# Designing a minibinder against a BglII/BstYI family endonuclease

The edge of a β-sheet poses a mixed chemical problem. Its backbone offers hydrogen bonds to an incoming strand, but the side chains around it may be greasy in one place and charged in the next. The site here, on a BglII/BstYI family type II restriction endonuclease from Pseudomonadota, combined such an edge with hydrophobic patches and several lysines and arginines. All structures and changes in binding described below were predicted by computation, not observed in experiments.

Target sequence: MAQGWRQQGRHAEQIDNAFHEKGWRETRLDLSTKGLLFSKDGEKIGELPEVYQEGYLVDNFKNRVVLDVEWNAKDGNLDRDLASYRSWYEAGVISAGVIITKDRRPLLELARKLWGDYQDTIPEGERVKKLPIDLTTSTVTAFDKAQMRVRRGIMGPCPVLIVAANQSTWDGTPYTSS

Starting binder, 63 residues: MSALSATLEAVADALDADNPALDEFLRAVEDGSDDAVDYTDPDTGMTVRELDRGGVTFVLYEP

In silico complex, binder last:
């Protein structure tokens, strides 16, 4: 059990390292915005105070693309990422955002199997074919969370690619005997 | 779109690393699968391109 948590952290690190080897950089993007005031004759007559927006340290940045690995995608992190992508895109400093995460499909498949096995133990006329909503809600993946937030439009006009790998892709080994 | 092409190229280039999950992702992108689904989401107006291949799911949202 504890080994699964450590392996997941190693895979996120492996993904970051692969990108860093290809020239992507861990980077903080800050924005500084000024309003410049011009008269009708085109003469500059003033400036508004600078609005400074400190960014966060993105996992990977290259060629105006931001890529964050959100392996255990916390709600606050996803909101931060997408809101920042919006600000950076609207300012013209990035062209797209990428979120790499995992899909916990095996957990959902297990829940479906257990539900089906339970249904097989009760009379046919009393069976409920559909998986209970509580089970599907409790298996919401980081992928699902990212999709819901992107569909809400948090990133505004910024294109976003979500990449989700299932368990067999990111560790190659199913949980065994434990 | 130009942002999509630049993003895919950058991701594909980086995913040429020795890692099974990254290798599966790269293969899915490079195959340019005809299984990709392109549609406009009627609720959001976004263009959506989806591909599920090799244990990796890609979803590109273009607002």
């Amino acid at each position: 059990m504890a080994q699964g948590w450590r392996q997941q952290g190693r895979h996120a690190e492996q993904i970051d390292n692969a990108f860093h080897e290809k020239g992507w950089r861990e980077t903080r993007l800050d924005l500084s915005t000024k309003g410049l005031l011009f008269s009708k004759d085109g003469e500059k007559i003033g400036e508004l105070p600078e609005v400074y927006q400190e960014g966060y340290l993105v996992d990977n940045f290259k060629n105006r693309v931001v890529l964050d690995v959100e392996w255990n995608a916390k709600d606050g992190n996803l909101d931060r990422d997408l809101a920042s992508y919006r600000s950076w895109y609207e300012a013209g400093v990035i062209s797209a955002g990428v979120i790499i995460t995992k899909d916990r499909r095996p957990l959902l498949e297990l829940a479906r199997k257990l539900w089906g096995d339970y249904q097989d133990t009760i009379p046919e006329g009393e069976r409920v074919k559909k998986l209970p909503i509580d089970l599907t809600t409790s298996t919401v993946t980081a992928f699902d969370k990212a999709q819901m937030r992107v569909r809400r439009g948090i990133m505004g006009p910024c294109p976003v690619l979500i990449v989700a790998a299932n368990q067999s892709t990111w560790d190659g080994t199913p949980y065994t005997s434990s | 779109m130009s942002a999509l092409s630049a993003t895919l190229e950058a991701v594909a280039d980086a995913l040429d690393a020795d890692n099974p999950a990254l290798d599966e992702f790269l293969r899915a992108v490079e195959d340019g699968s005809d299984d990709a689904v392109d549609y406009t989401d009627p609720d959001t107006g976004m263009t959506v391109r989806e591909l599920d291949r090799g244990g990796v799911t890609f979803v590109l949202y273009e607002p």

In the starting model, the binder's third strand paired with the target through backbone hydrogen bonds from Thr57, Val59 and Tyr61 to Ala164, Ile162 and Val160. Its first helix lay against the target's Phe19, Trp24, Ala96 and Val98, while binder residues Asp41, Thr44 and Met46 gathered around the target's Arg151. Each round altered the best design so far, called the parent.

## Round 1: F25Y

Phe25, in the binder's second helix, had no steady contact with the target. Changing it to tyrosine left predicted affinity about the same, and the parent stayed.

Tyr25 found no lasting partner either, and binder Leu15 lost contact with the target's Phe19. The added hydroxyl apparently had little to offer here.

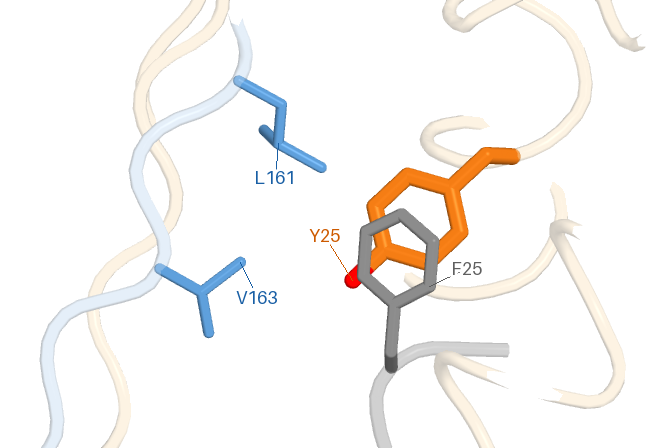
F25Y near target Leu161 and Val163, with the old binder overlaid on the new pose, the old side chain in gray, the new in orange and target residues in blue. Each close-up shows one of several predicted models, with close polar atoms joined by dashes; a bond that most other predictions lack is treated as absent in the text.

## Round 2: S5E, A12M and A17S

These changes all fell in the binder's first helix, where Ser5, Ala12 and Ala17 made no consistent target contacts. Predicted affinity held level, so none was kept.

Met12 reached the target's Ala18, Phe19 and Lys22, Ser17 grazed its Asn63, and Glu5 remained free. A flexible methionine can settle on a nearby surface without necessarily stabilizing the complex, which may have happened here.

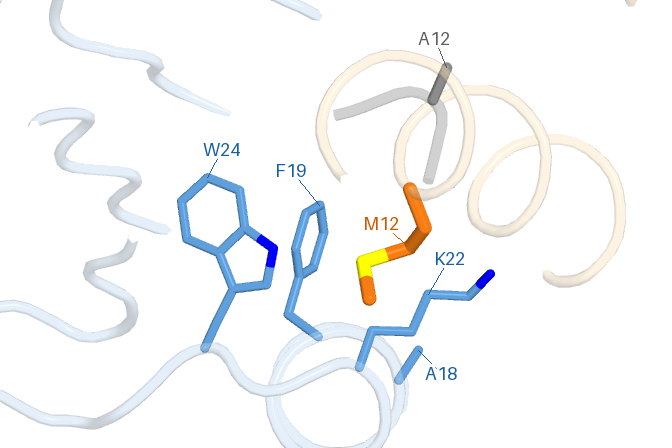
A12M with target Ala18, Phe19, Lys22 and Trp24.

## Round 3: S5E

Binder Ser5, which lay clear of the target, was changed to glutamate on its own. There was no appreciable shift in predicted affinity, and the parent was retained.

Glu5 also stayed out of contact. Glutamate suits an exposed helix, but its charge had no target partner.

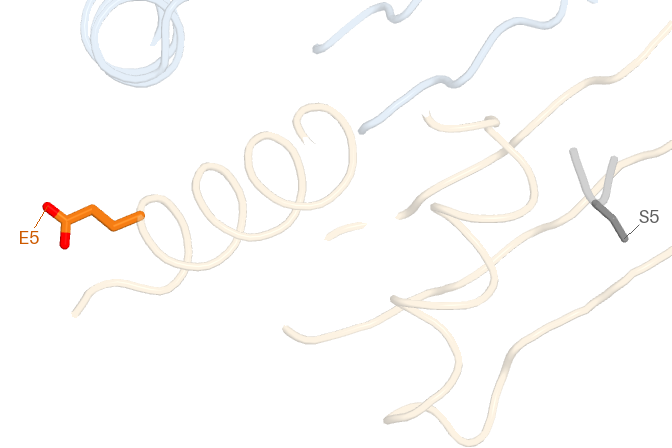
S5E, with the old binder overlaid on the new pose and no target residue near enough to draw.

## Round 4: T44S

Thr44, in a binder loop, rested against the target's Arg151. Serine in its place was expected neither to help nor to hurt, and was not adopted.

Ser44 only brushed Arg151, while binder Met46 gained contact with the target's Val150. The threonine's methyl group seemed dispensable.

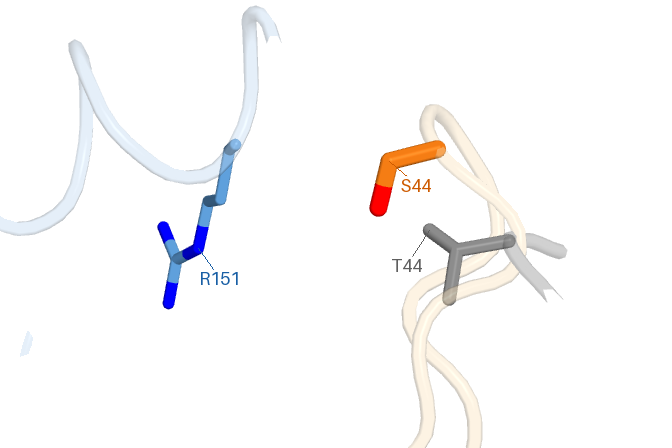
T44S beside target Arg151.

## Round 5: D16Q, A21L and F25Y

Binder Asp16 made only glancing contact with the target's Lys22, and Ala21 and Phe25 had no regular partners. With all three replaced, predicted affinity was essentially unchanged, and the parent stood.

Gln16 hydrogen-bonded to the backbone of Lys22, Tyr25 now leaned on the target's Leu161, and Leu21 stayed uninvolved. The new contacts may have been worth little, or gains and losses may have cancelled.

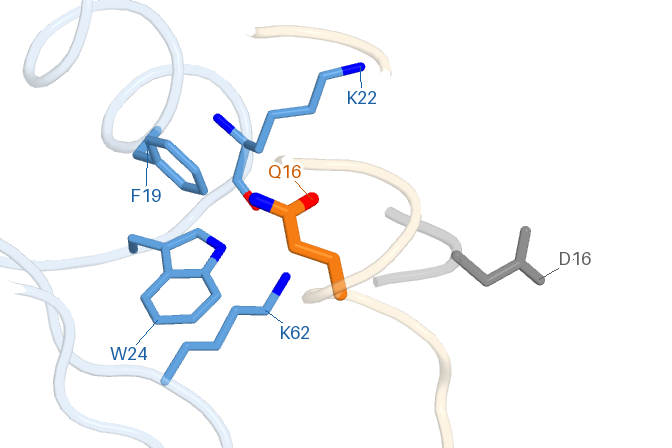
D16Q with target Phe19, Lys22, Trp24 and Lys62, the old binder overlaid on the new pose.

## Round 6: A12M

Binder Ala12, without a stable contact in the parent, became methionine alone this time. Predicted affinity scarcely moved, and the alanine stayed.

Met12 did not reproduce its contacts from round 2, suggesting that they had been incidental or dependent on the accompanying changes.

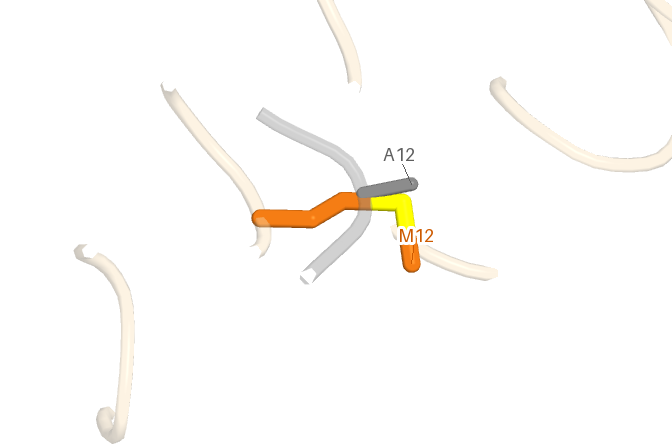
A12M, with the old binder overlaid on the new pose and no target residue within drawing range.

## Round 7: S5E, V11L and N19P

Val11, in the binder's first helix, touched the target's Val98, whereas Ser5 and the loop residue Asn19 made no steady contacts. Predicted affinity rose, and the design carrying all three changes became the parent.

Leu11 lay against the target's Phe19, while Glu5 and Pro19 stayed off the interface. Elsewhere, binder Leu4 gained the target's Ala165 and Thr169, and Glu9 gained Lys22, although Leu15 lost Phe19 and Thr44 lost Arg151. Leucine may have seated the helix better on the hydrophobic patch, and proline may have stiffened the following loop. S5E alone had been neutral, but no variant separated the other two.

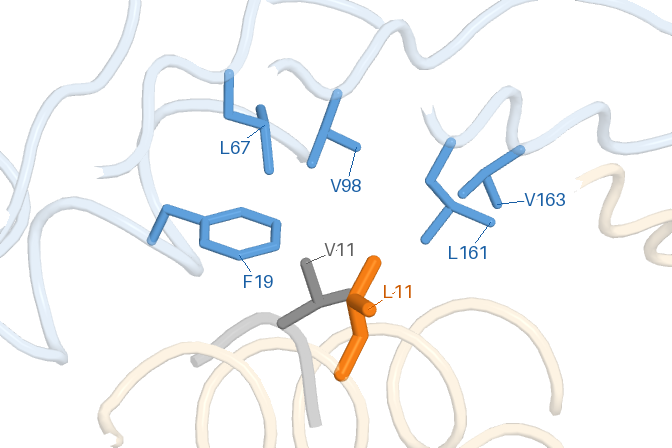
V11L among target Phe19, Leu67, Val98, Leu161 and Val163.

## Round 8: T44S

In the new parent, binder Thr44 only skimmed the target's Arg151. Serine again made no real difference to predicted affinity and was set aside.

Ser44 now sat against Arg151, as did binder Tyr61. The contact had weakened in round 4 and firmed here with the same outcome, so it probably mattered little.

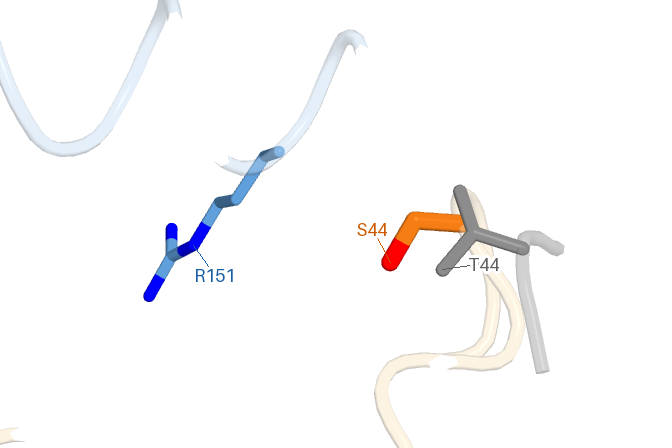
T44S next to target Arg151.

## Round 9: P20S

Pro20, in the loop after the binder's first helix, contacted the target's Val65. With serine there, predicted affinity remained comparable, and the parent continued.

Ser20 lost that contact, and binder Leu15 left the target's Val98, while binder Asp43 formed a salt bridge with Arg151. Neither the proline ring nor its contact appeared essential.

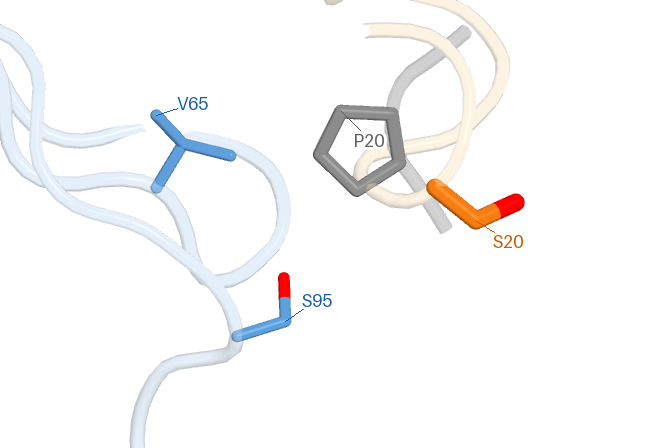
P20S near target Val65 and Ser95.

## Round 10: M46S

Met46, on the binder's second strand, lay across the target's Arg151 and Met155. Shortening it to serine increased predicted affinity, and the change was carried forward.

Ser46 made no steady contact, and binder Tyr61 and Asp16 lost interactions with the target's Ile162 and Asn63, respectively. The contacts therefore did not explain the gain. Possibly the methionine had crowded Arg151, and a small polar residue gave the arginine more room.

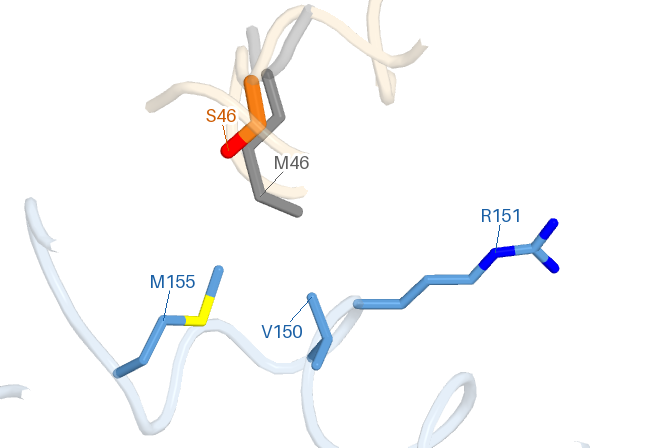
M46S with target Val150, Arg151 and Met155.

## Round 11: P20V

Binder Pro20, still against the target's Val65, was changed to valine. Predicted affinity fell sharply, and the change was rejected.

Val20 had no lasting target contact, and binder Leu15 again left Val98. Serine had incurred the same losses harmlessly, so these were unlikely causes. Valine's β-branched side chain may instead have disfavored the loop's required conformation.

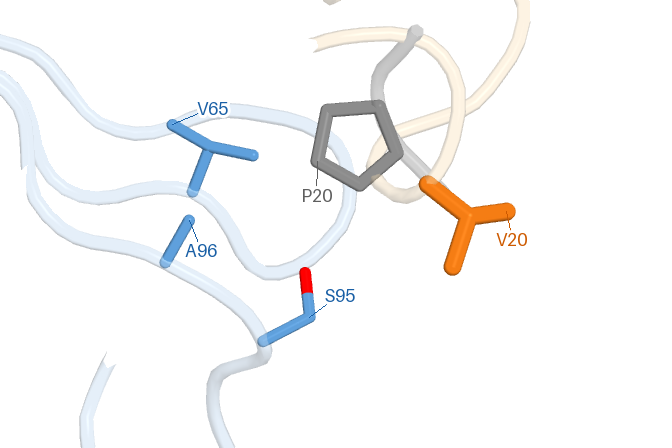
P20V near target Val65, Ser95 and Ala96.

## Round 12: L8Q, E9D and L60F

Binder Leu8 nestled against the target's Ile15 and Phe19, Glu9 formed a salt bridge with Lys22, and Leu60 rested on Leu161. Together the changes caused a large decrease in predicted affinity, so the parent was kept.

Gln8 retained those neighbors and hydrogen-bonded to the backbone of Ile15, and Asp9 preserved the salt bridge. Phe60 spread over the target's Pro159, Val160 and Leu161, while binder Thr57 lost Phe143. A polar amide in a greasy patch could have been costly, as could a bulky ring on the pairing strand, but neither was tested alone.

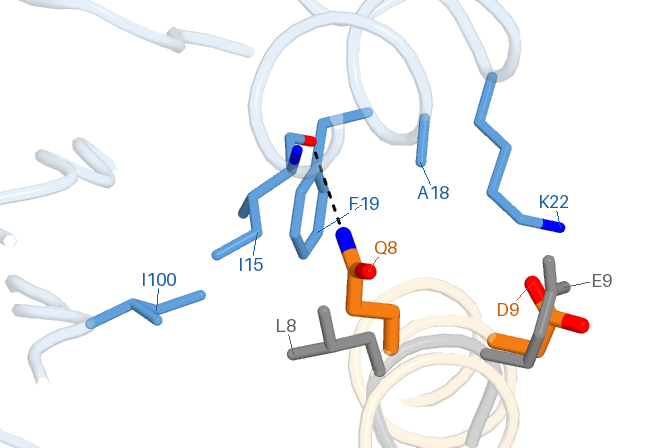
L8Q and E9D with target Ile15, Ala18, Phe19, Lys22 and Ile100.

## Round 13: P20H

Histidine next replaced binder Pro20, the neighbor of the target's Val65. This change was expected to help, and it entered the parent.

His20 itself only grazed the target's Ser95. Around it, binder Leu15 made a backbone hydrogen bond with the target's Asn63, Pro19 touched that same residue, and Leu8 reached Ile100. The benefit was plausibly indirect: a residue with neither proline's constraint nor valine's branching may have let the helix and loop settle, although serine had not achieved the same gain.

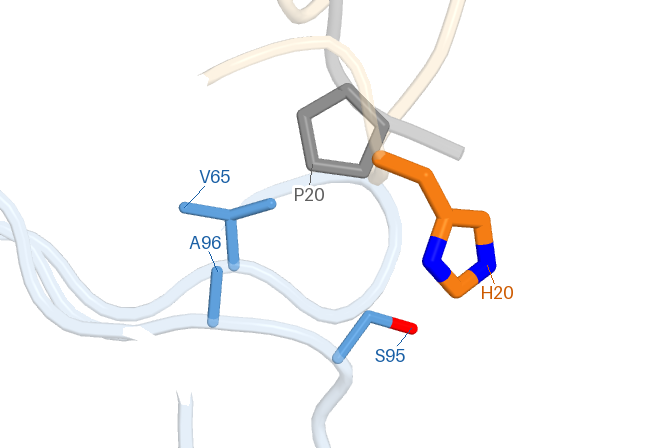
P20H near target Val65, Ser95 and Ala96.

## Round 14: D16I

By now, binder Asp16 formed a salt bridge with the target's Lys62. On changing it to isoleucine, predicted affinity dropped steeply, and the aspartate was retained.

Ile16 contacted the target's Lys22, Trp24 and Lys62, but could not balance the lysines' charge. Farther away, binder Tyr39 lost Arg151 and Thr44 lost a hydrogen bond to the backbone of Arg152. Glutamine had been tolerated in round 5, before this salt bridge appeared, so the position probably needed polarity, with charge perhaps mattering more in this parent.

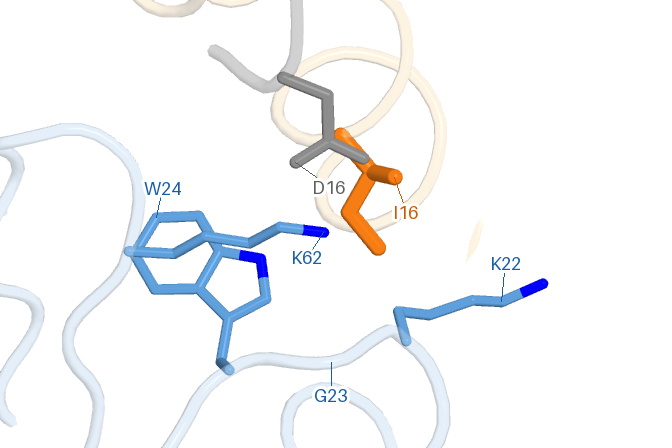
D16I with target Lys22, Gly23, Trp24 and Lys62.

## Round 15: L4F

Leu4, near the start of the binder's first helix, touched the target's Ala165. Predicted affinity with phenylalanine was much the same, and the parent stayed.

The ring reached the target's Ile15, Trp71, Ile100, Ala164, Ala165 and Trp170. There seemed to be room for a larger hydrophobic group, but the contacts did not explain why filling it brought no gain.

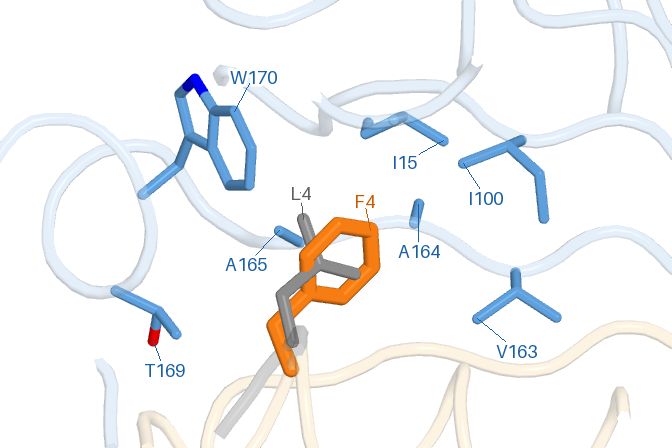
L4F among target Ile15, Ile100, Val163, Ala164, Ala165, Thr169 and Trp170.

## Round 16: L8W, T57K and L60M

Binder Leu8 contacted the target's Ile15, Phe19 and Ile100, and Leu60 its Leu161. Binder Thr57 hydrogen-bonded to Arg105, touched Phe143 and paired with the backbone of Ala164. The combination was expected to hurt badly and was discarded.

Trp8 left Phe19 and extended toward the target's Val163 and Ala165, while Met60 added Pro159 and Val160. Lys57 kept the backbone pairing and gained a salt bridge with the target's Asp103, but put positive charge beside Arg105. Repulsion or displacement of the helix by tryptophan could have been responsible, though the changes were not separated.

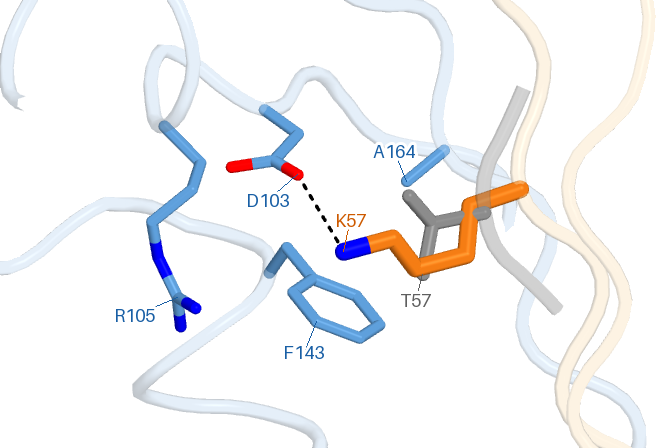
T57K with target Asp103, Arg105, Phe143 and Ala164.

## What the target wants from a binder

The best design came from round 13 and carried S5E, V11L, N19P, M46S and P20H. Its predicted affinity was far above that of the start, and its interface was modelled with confidence.

Final binder: MSALEATLEALADALDADPHALDEFLRAVEDGSDDAVDYTDPDTGSTVRELDRGGVTFVLYEP

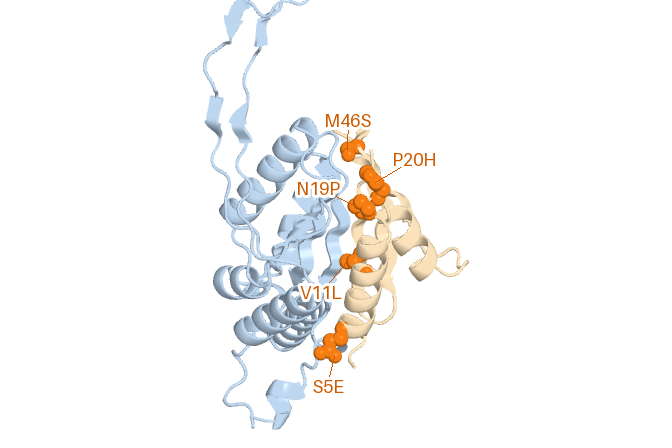
The final complex, with the target in pale blue, the binder in pale orange and side chains differing from the start as orange spheres.

The predictions favored a binder that extended the target's sheet through Thr57, Val59 and Tyr61, with hydrophobic Phe58 and Leu60 covering the target's Val163 and Leu161. Alongside, binder leucines 4, 8, 11, 15 and 22 covered the greasy surface that included the target's Ile15, Phe19, Trp24, Ile100, Leu161 and Ala165. Acidic residues met the basic rim: binder Asp13, Asp16, Asp43, Glu50 and Asp52 paired with Lys22, Lys62, Arg152, Arg151 and Arg105, respectively, although only Asp16 among them was varied.

Single changes supported small, polar serine at binder position 46 and histidine at 20, and argued against valine at 20 and isoleucine at 16. More tentatively, since the evidence came from combinations, the predictions favored keeping leucine at 8 and 60 and avoiding positive charge at 57. Extra bulk at 4 or 12 brought no predicted benefit, even when it touched more of the target.